Substitutions in an antibody Fv directed at a DUF7674 domain-containing protein

The target is a DUF7674 domain-containing protein from Hyphomicrobiales, possibly one domain of a longer chain. Its site is mostly helical and combines an acidic stretch, a hydrophobic patch and a polar cluster.

Target sequence: MITRSDMILLLIAADPSLEPQWRLFQEEWADDPEPPLYIALGGLAHHVAGKLERGDTDLMPAIFAVVERWLADGDPYVQNAAAAGFLEGLQNHALNSAVELSSFHQWLGPMSLRAWNSLDAAWGQGLDNPS

Starting Fv: VH: QVQLTESGPGLVAPSQSLSITCTVSGFSLSTSRIHWVRQPPGKGLEWLVVIFDDGGAAYNSALKSRLSISKDNSKSQVFLKMNSLQTDDTAMYYCARLIALSYWGQGTTLTVSS VL: DIELTQSPATLSVTPGDSVSLSCRASQSIGYSLHWYQQKSHESPRLLIKYASYLMSGIPSRFSGSGSGTDFTLSINSVETEDFGMYFCQQSYDFPYTFGGGTKLEIK

Backbone model:
Amino acid sequence: MITRSDMILLLIAADPSLEPQWRLFQEEWADDPEPPLYIALGGLAHHVAGKLERGDTDLMPAIFAVVERWLADGDPYVQNAAAAGFLEGLQNHALNSAVELSSFHQWLGPMSLRAWNSLDAAWGQGLDNPS
Amino acid sequence: QVQLTESGPGLVAPSQSLSITCTVSGFSLSTSRIHWVRQPPGKGLEWLVVIFDDGGAAYNSALKSRLSISKDNSKSQVFLKMNSLQTDDTAMYYCARLIALSYWGQGTTLTVSS
Amino acid sequence: DIELTQSPATLSVTPGDSVSLSCRASQSIGYSLHWYQQKSHESPRLLIKYASYLMSGIPSRFSGSGSGTDFTLSINSVETEDFGMYFCQQSYDFPYTFGGGTKLEIK
């Protein structure tokens, strides 16, 4: 079972270029005993989506294999952070850029795709309306 | 104690260059990011540039052609240079750590006037 | 660049009133929105990071909410030391940008 203590380290192992963004989050939240990992994952997702825009995709299979593991083998916190932090972060980036939402589909495993499709439907309902 | 202190020329003629120094203490520049932000009199805040712990930088796109940033970790100093000054560059200039234990210097005033 | 639009530009209140300040982003920025206070002749002071996380030493009458494009800073029972300028700032993408500010002034 993957817990919040292991979650980010698995992603850094898949793509070490993510480590500077993770260290920034740790510094910004150093005084908090339970930092909100969904915020960290939103930032990491933004970085990963930027790699796609530049054509830097060699590590995408490894990255998304970690996302699938989070959803399959994570505790409830990890599963929620994977969807609401990382996957939603990728969708947020794509909606603000030339990247098509479908560009990530080739790397999504079965559980990732289910979570992705649930979030994608929500964007169609929520982003066009003021809250 | 964390401190940041800006020092600069005060008054500069149009078309000249600005050079301001941020001197820091209580932390290491080799592990920290430093931002520059300016504020024209009676107006809002404008982010200018960040220098990263490794010496890389990201610039405000509107000012990128006129700005450069560098640092000397051993002297605990960050250097901002801005070329081709105009009167609308008149402002208070701050160096800061923004979100990570946010600390701001007291600022240094630049007046661009003939 | 990500534009932040703050409203109202000026808010005139009596001490003891409760108020809300708005910041709207030109695109979704998730939670990467921060609130600063600036009193006359002082440097900005960070009040709230990441939309809702109150900084150590900031009075609990300050709170923040929102995500995506719409963010709110709330002050419950304004005190005399709260008058000044309030700015939002995004850290979602470079260049970082600030809102135009809201002036909180005594009525």
């Amino acid at each position: 079972m993957i817990t919040r203590s292991d979650m980010i380290l698995l992603l850094i192992a898949a793509d070490p270029s993510l480590e500077p963004q993770w260290r920034l989050f740790q510094e910004e939240w150093a005084d908090d005993p339970e930092p909100p990992l969904y915020i960290a994952l939103g930032g990491l997702a933004h970085h990963v989506a930027g790699k796609l825009e530049r054509g830097d995709t060699d590590l995408m299979p490894a990255i998304f294999a970690v996302v699938e593991r989070w959803l399959a083998d994570g505790d409830p916190y990890v599963q929620n952070a994977a969807a609401a932090g990382f996957l939603e972060g990728l969708q947020n980036h794509a909606l603000n850029s030339a990247v098509e939402l479908s560009s990530f589909h080739q790397w999504l495993g079965p559980m990732s795709l289910r979570a992705w499709n649930s979030l994608d439907a929500a964007w169609g309902q929520g982003l066009d309306n003021p809250s | 104690q964390v401190q940041l202190t800006e020092s600069g020329p005060g008054l500069v003629a149009p078309s000249q260059s600005l050079s301001i120094t941020c001197t820091v203490s209580g932390f290491s520049l080799s592990t920290s990011r430093i931002h520059w932000v300016r504020q024209p009199p009676g107006k809002g805040l404008e982010w200018l540039v960040v220098i990263f712990d490794d010496g890389g930088a990201a610039y405000n796109s509107a000012l990128k052609s006129r700005l450069s940033i560098s640092k000397d970790n051993s002297k605990s100093q960050v250097f901002l240079k801005m070329n081709s000054l105009q009167t609308d560059d008149t402002a208070m200039y701050y160096c800061a750590r923004l979100i990570a234990l946010s600390y701001w210097g007291q600022g240094t005033t630049l007046t661009v006037s003939s | 660049d990500i534009e932040l639009t703050q409203s109202p530009a000026t808010l005139s209140v009596t001490p003891g009133d409760s108020v809300s300040l708005s910041c709207r982003a030109s695109q979704s920025i998730g939670y990467s929105l921060h609130w600063y206070q600036q009193k006359s002749h002082e440097s900005p002071r960070l009040l709230i990071k990441y939309a809702s996380y109150l900084m150590s030493g900031i009075p609990s009458r300050f709170s923040g909410s929102g995500s995506g494009t719409d963010f709110t800073l709330s002050i419950n029972s304004v005190e005399t030391e709260d008058f000044g300028m309030y700015f939002c700032q995004q850290s979602y993408d470079f260049p970082y940008t600030f809102g135009g500010g809201t002036k909180l002034e005594i009525k």

All structures are computed, and every statement about binding derives from a prediction of interface quality rather than a measurement. Numbering is sequential along each chain, and binder residues are marked heavy or light. Each design is compared with the parent sequence, the best found up to that point.

Design 1. The light Y53F variant is predicted to leave the Fv better able to bind the target. This CDR-L2 ring still rests on target Trp29 and Pro36, although it loses Ile39. Removing the hydroxyl may suit these nonpolar neighbours, and the substitution is carried forward.

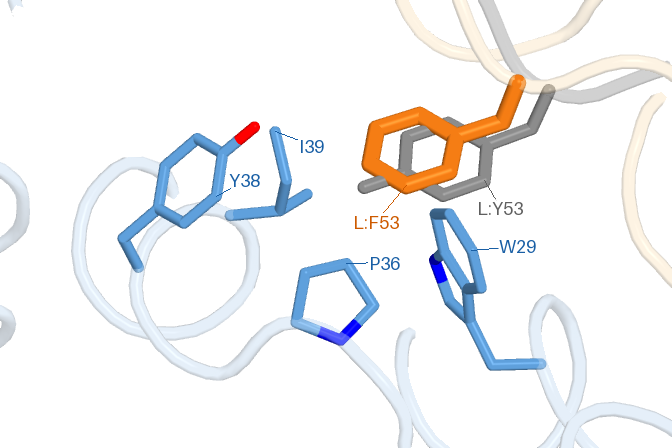
Light Y53F, with the old side chain gray, the new one orange, and target Trp29, Pro36, Tyr38 and Ile39 blue. These views use one predicted model apiece and draw its polar contacts as dashes; some don't hold up in repeat predictions, and the text doesn't count them.

Design 2. Variant light Y92F behaves in the model as a severely compromised binder. In the parent sequence, this CDR-L3 tyrosine lies against target His46 and hydrogen-bonds to both His46 and Asn92. The variant cannot be placed reliably, which suggests that the hydroxyl matters in this polar setting.

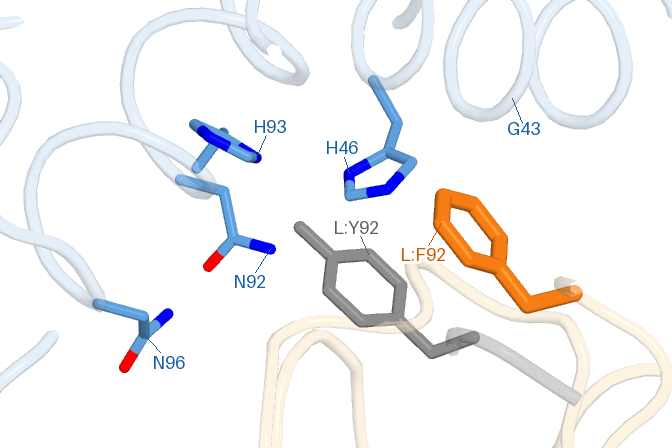
Light Y92F near target His46, Asn92, His93 and Asn96.

Design 3. In silico, the affinity of heavy R97L/light Y31K declines sharply. Heavy Arg97 in CDR-H3 ordinarily forms a salt bridge with target Glu27, while light Tyr31 in CDR-L1 covers target Tyr38 and Ile39. No dependable pose emerges. Losing the charge pair, placing a charge beside a hydrophobic surface, or both could be responsible.

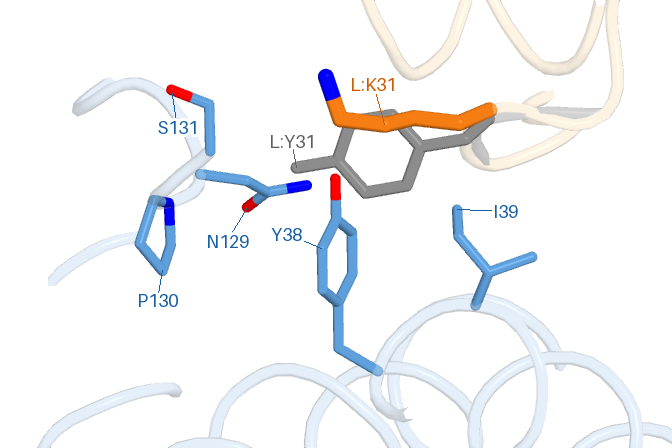
Light Y31K, overlaid on the parent pose, near target Tyr38 and Ile39.

Design 4. The light Y50L variant is expected to be far less able to bind. The CDR-L2 tyrosine hydrogen-bonds to target Glu28 and spans Glu28, Trp29 and Ile39. Leucine, in an altered pose, touches only the first two and makes no hydrogen bond, so hydrophobicity alone seems insufficient here.

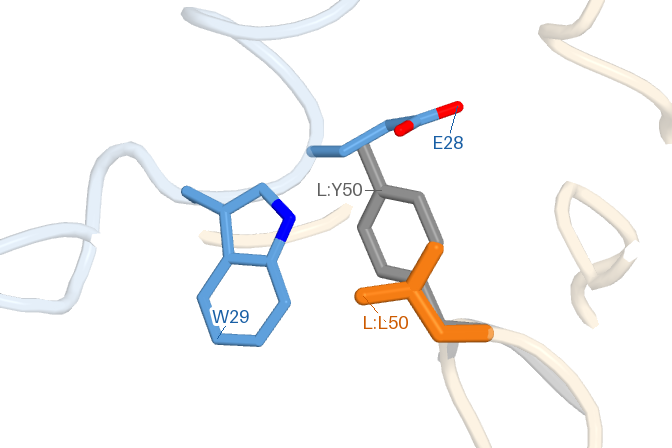
Light Y50L near target Glu28 and Trp29, with the parent Fv overlaid on the new pose.

Design 5. Variant heavy A100T is modelled as a much poorer binder. Both residues meet target Glu27 and Glu28 from CDR-H3, while contact with target Ile39 passes from light Tyr31 to light Phe53. The branched threonine may crowd the loop, but the contacts do not explain so large a loss.

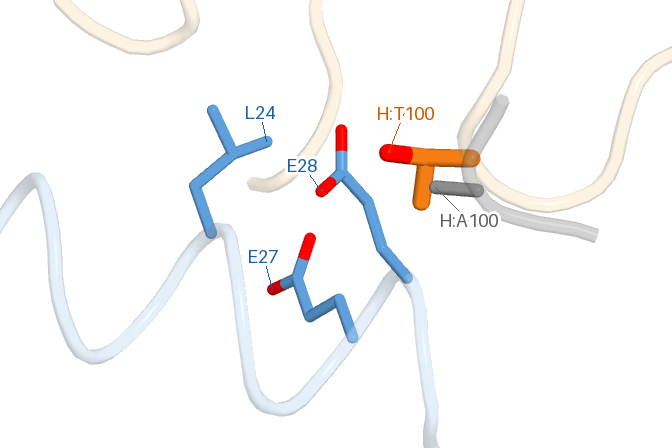
Heavy A100T near target Leu24, Glu27 and Glu28.

Design 6. The computed affinity of heavy L98K/light S28M improves over the parent sequence. Heavy Leu98 in CDR-H3 has no persistent contact, whereas lysine hydrogen-bonds to the backbone of target Glu27 and lies along Glu28. In CDR-L1, methionine trades the serine's hydrogen bond to target Asn92 for packing against Asn92 and Trp123, keeping a backbone bond to Asn96. Elsewhere, heavy Ile99 gains a backbone bond to target Glu28, light Tyr50 loses its hydrogen bond to that residue, and heavy Asp53 loses a salt bridge with target Arg23. Both the positive charge and the added nonpolar surface plausibly help, though this design cannot separate them. Both substitutions are carried forward.

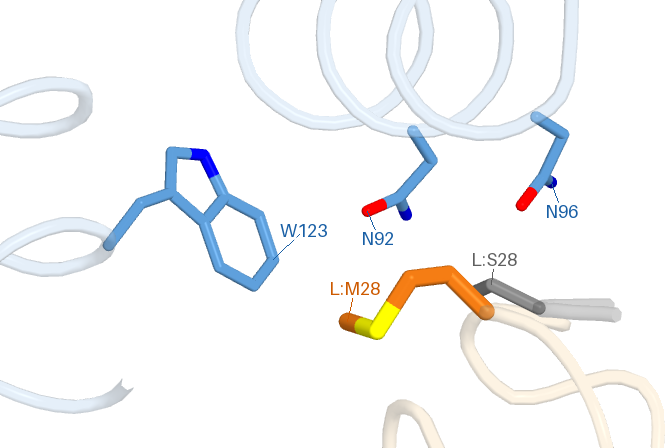
Light S28M near target Asn92, Asn96 and Trp123.

Design 7. The heavy I99S/light Y31M variant is predicted to leave the Fv about as able to bind as before. Serine in CDR-H3 keeps the backbone bond to target Glu28 but loses Leu24, and methionine retains target Tyr38 but loses Ile39. New polar contacts from heavy Arg33 to target Leu24 and Glu27 may compensate. Neither substitution is kept.

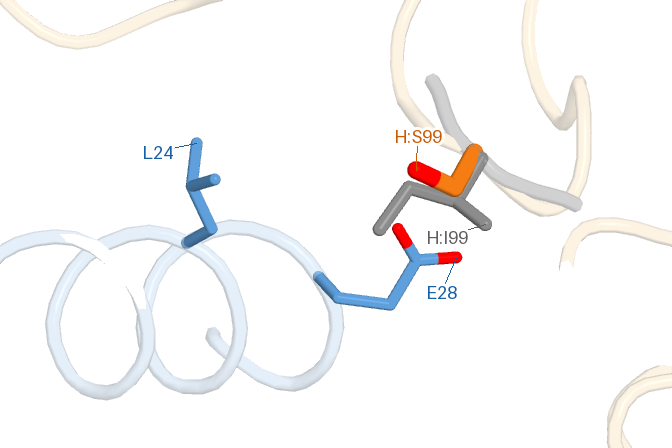
Heavy I99S near target Leu24 and Glu28.

Design 8. Variant light Y50V/F53V behaves computationally as a greatly weakened binder. The two CDR-L2 rings together cover target Glu28, Trp29, Pro36, Tyr38 and Ile39. Valines are probably too short to span this surface, and the variant's placement is uncertain.

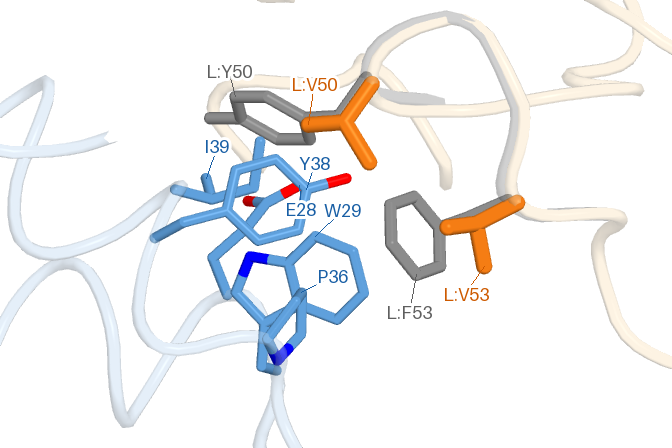
Light Y50V/F53V, overlaid on the parent pose, near target Glu28, Trp29, Pro36, Tyr38 and Ile39.

Design 9. In silico, the affinity of light K49M falls steeply. This framework lysine forms a salt bridge with target Asp32, hydrogen-bonds to the Glu28 backbone and leans on Trp29. Methionine is similar in size but yields no trustworthy pose, pointing to a need for the charged amine.

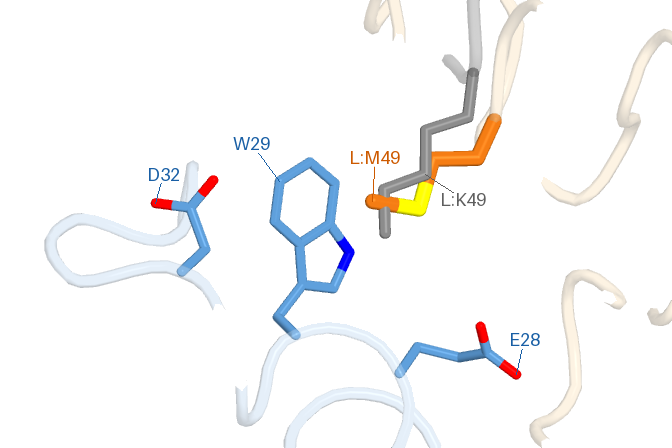
Light K49M near target Glu28, Trp29 and Asp32.

Design 10. The light M28L variant is expected to be better able to bind. Leucine keeps the contact with target Trp123 and the backbone bond to Asn96, reaches Leu95, and replaces packing against Asn92 with a backbone bond. Light Lys49 also gains a salt bridge with target Glu28. The less flexible side chain may seat CDR-L1 more snugly, and it is carried forward.

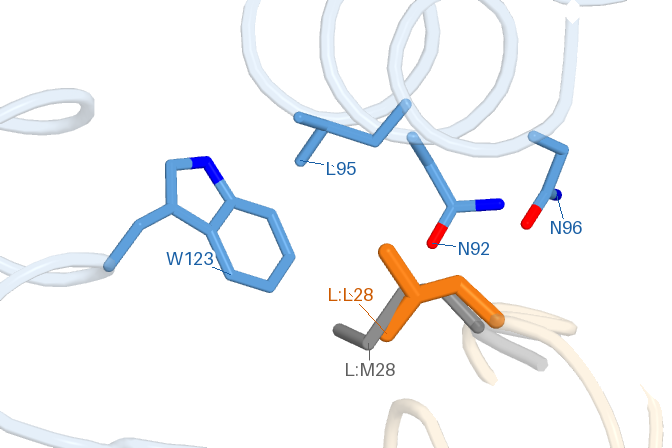
Light M28L near target Asn92, Leu95, Asn96 and Trp123.

Design 11. Variant heavy I99Y is modelled as a badly compromised binder. The backbone bond to target Glu28 survives, but packing against Leu24 and Glu28 disappears, and heavy Lys98 and light Lys49 each lose a polar link to target Glu28. The ring is perhaps too bulky for this position.

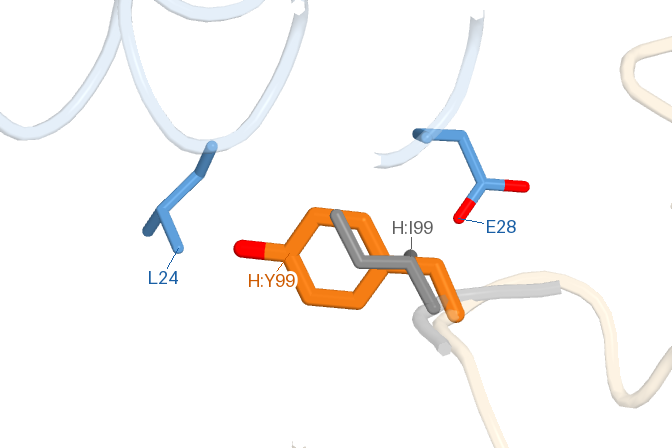
Heavy I99Y near target Leu24 and Glu28.

Design 12. The computed affinity of heavy K98R/light L28S drops far below that of the parent sequence. Arginine preserves the lysine's contacts and adds a salt bridge with target Asp31, but light Lys49 loses its bridge to target Glu28. Serine still bonds to target Asn92 and Asn96 but gives up Leu95 and Trp123. These losses apparently outweigh the new charge pair.

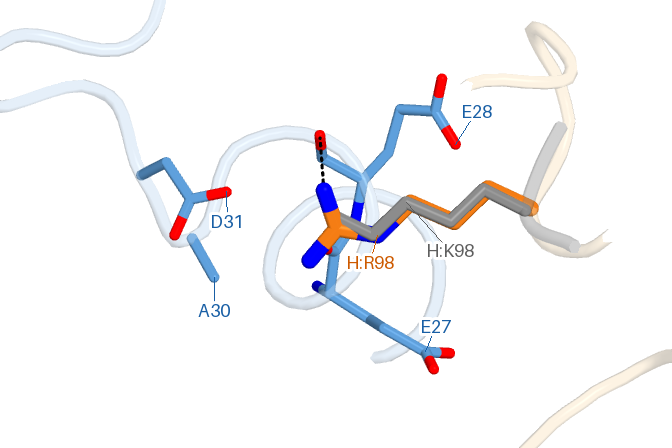
Heavy K98R near target Glu27, Glu28, Ala30 and Asp31.

Design 13. The heavy K98G variant is predicted to leave the Fv much less able to bind. Glycine forfeits the hydrogen bonds to the backbone of target Glu27 and Glu28, and heavy Arg33, heavy Ile99 and light Lys49 each lose an interaction. Although light Tyr50 regains its bond to target Glu28, the wider losses suggest that the lysine steadies this region.

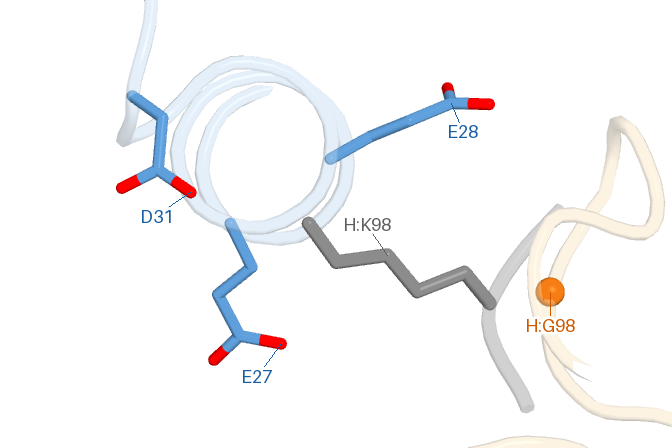
Heavy K98G near target Glu27, Glu28 and Asp31.

Design 14. Variant light Y50M/F53I behaves in the model as a far weaker binder. With no credible pose, its contacts cannot be assigned. These side chains are larger than valine, yet they presumably still cannot replace the flat rings lying over target Trp29 and its neighbours.

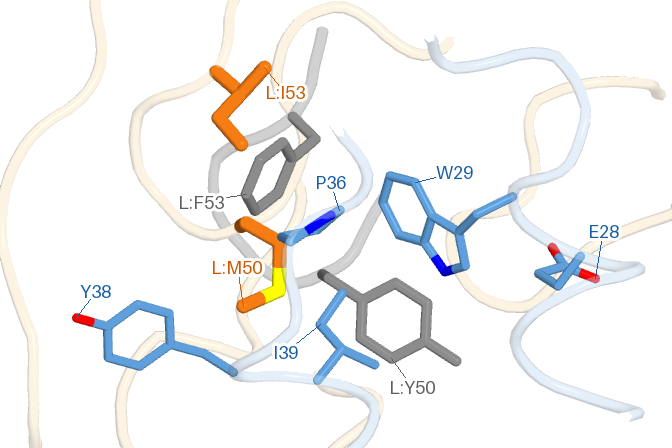
Light Y50M/F53I, overlaid on the parent pose, near target Glu28, Trp29, Pro36, Tyr38 and Ile39.

Design 15. In silico, the affinity of heavy K98R alone declines relative to the parent sequence. Arginine again pairs with target Asp31 but here loses the bond to the Glu28 backbone. Target Glu28 also loses packing from heavy Ile99 and its salt bridge with light Lys49. The decline is milder than in design 12, implying that light L28S adds to the loss there.

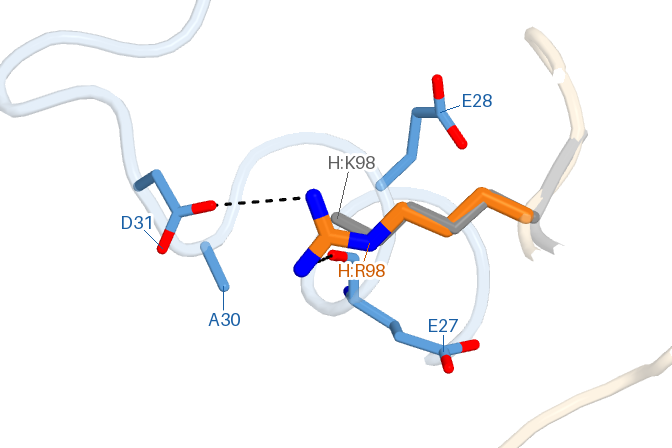
Heavy K98R beside target Glu27, Glu28, Ala30 and Asp31.

The best overall is design 10, which carries heavy L98K and light S28L/Y53F. Its interface is modelled with confidence, and it is predicted to bind far better than the starting Fv.

Final Fv: VH: QVQLTESGPGLVAPSQSLSITCTVSGFSLSTSRIHWVRQPPGKGLEWLVVIFDDGGAAYNSALKSRLSISKDNSKSQVFLKMNSLQTDDTAMYYCARKIALSYWGQGTTLTVSS VL: DIELTQSPATLSVTPGDSVSLSCRASQLIGYSLHWYQQKSHESPRLLIKYASFLMSGIPSRFSGSGSGTDFTLSINSVETEDFGMYFCQQSYDFPYTFGGGTKLEIK

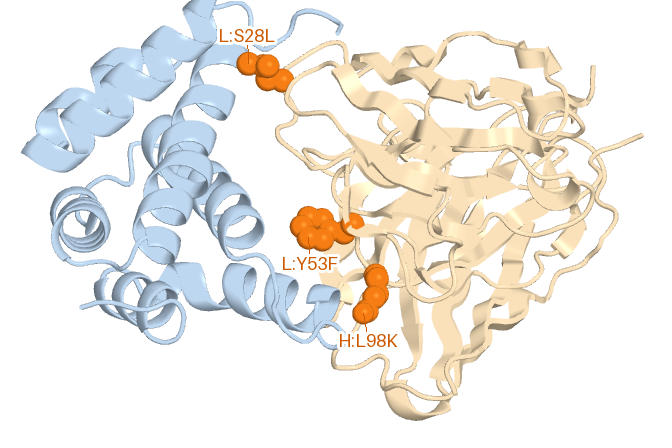
The final complex, with the target pale blue, the Fv pale orange and side chains that differ from the start as orange spheres.

At the acidic stretch of target Glu27, Glu28 and Asp32, the predictions favor lysine at heavy 98 and light 49, and possibly arginine at heavy 97, which is never tested alone. Over the patch around target Trp29, they favor aromatic rings, with tyrosine at light 50 and phenylalanine at light 53. They also favor tyrosine at light 92 for hydrogen bonding to target His46 and Asn92, and leucine at light 28 against target Leu95 and Trp123. They disfavor aliphatic replacements for the CDR-L2 ring pair, added bulk at heavy 99 or 100, and glycine or even arginine at heavy 98.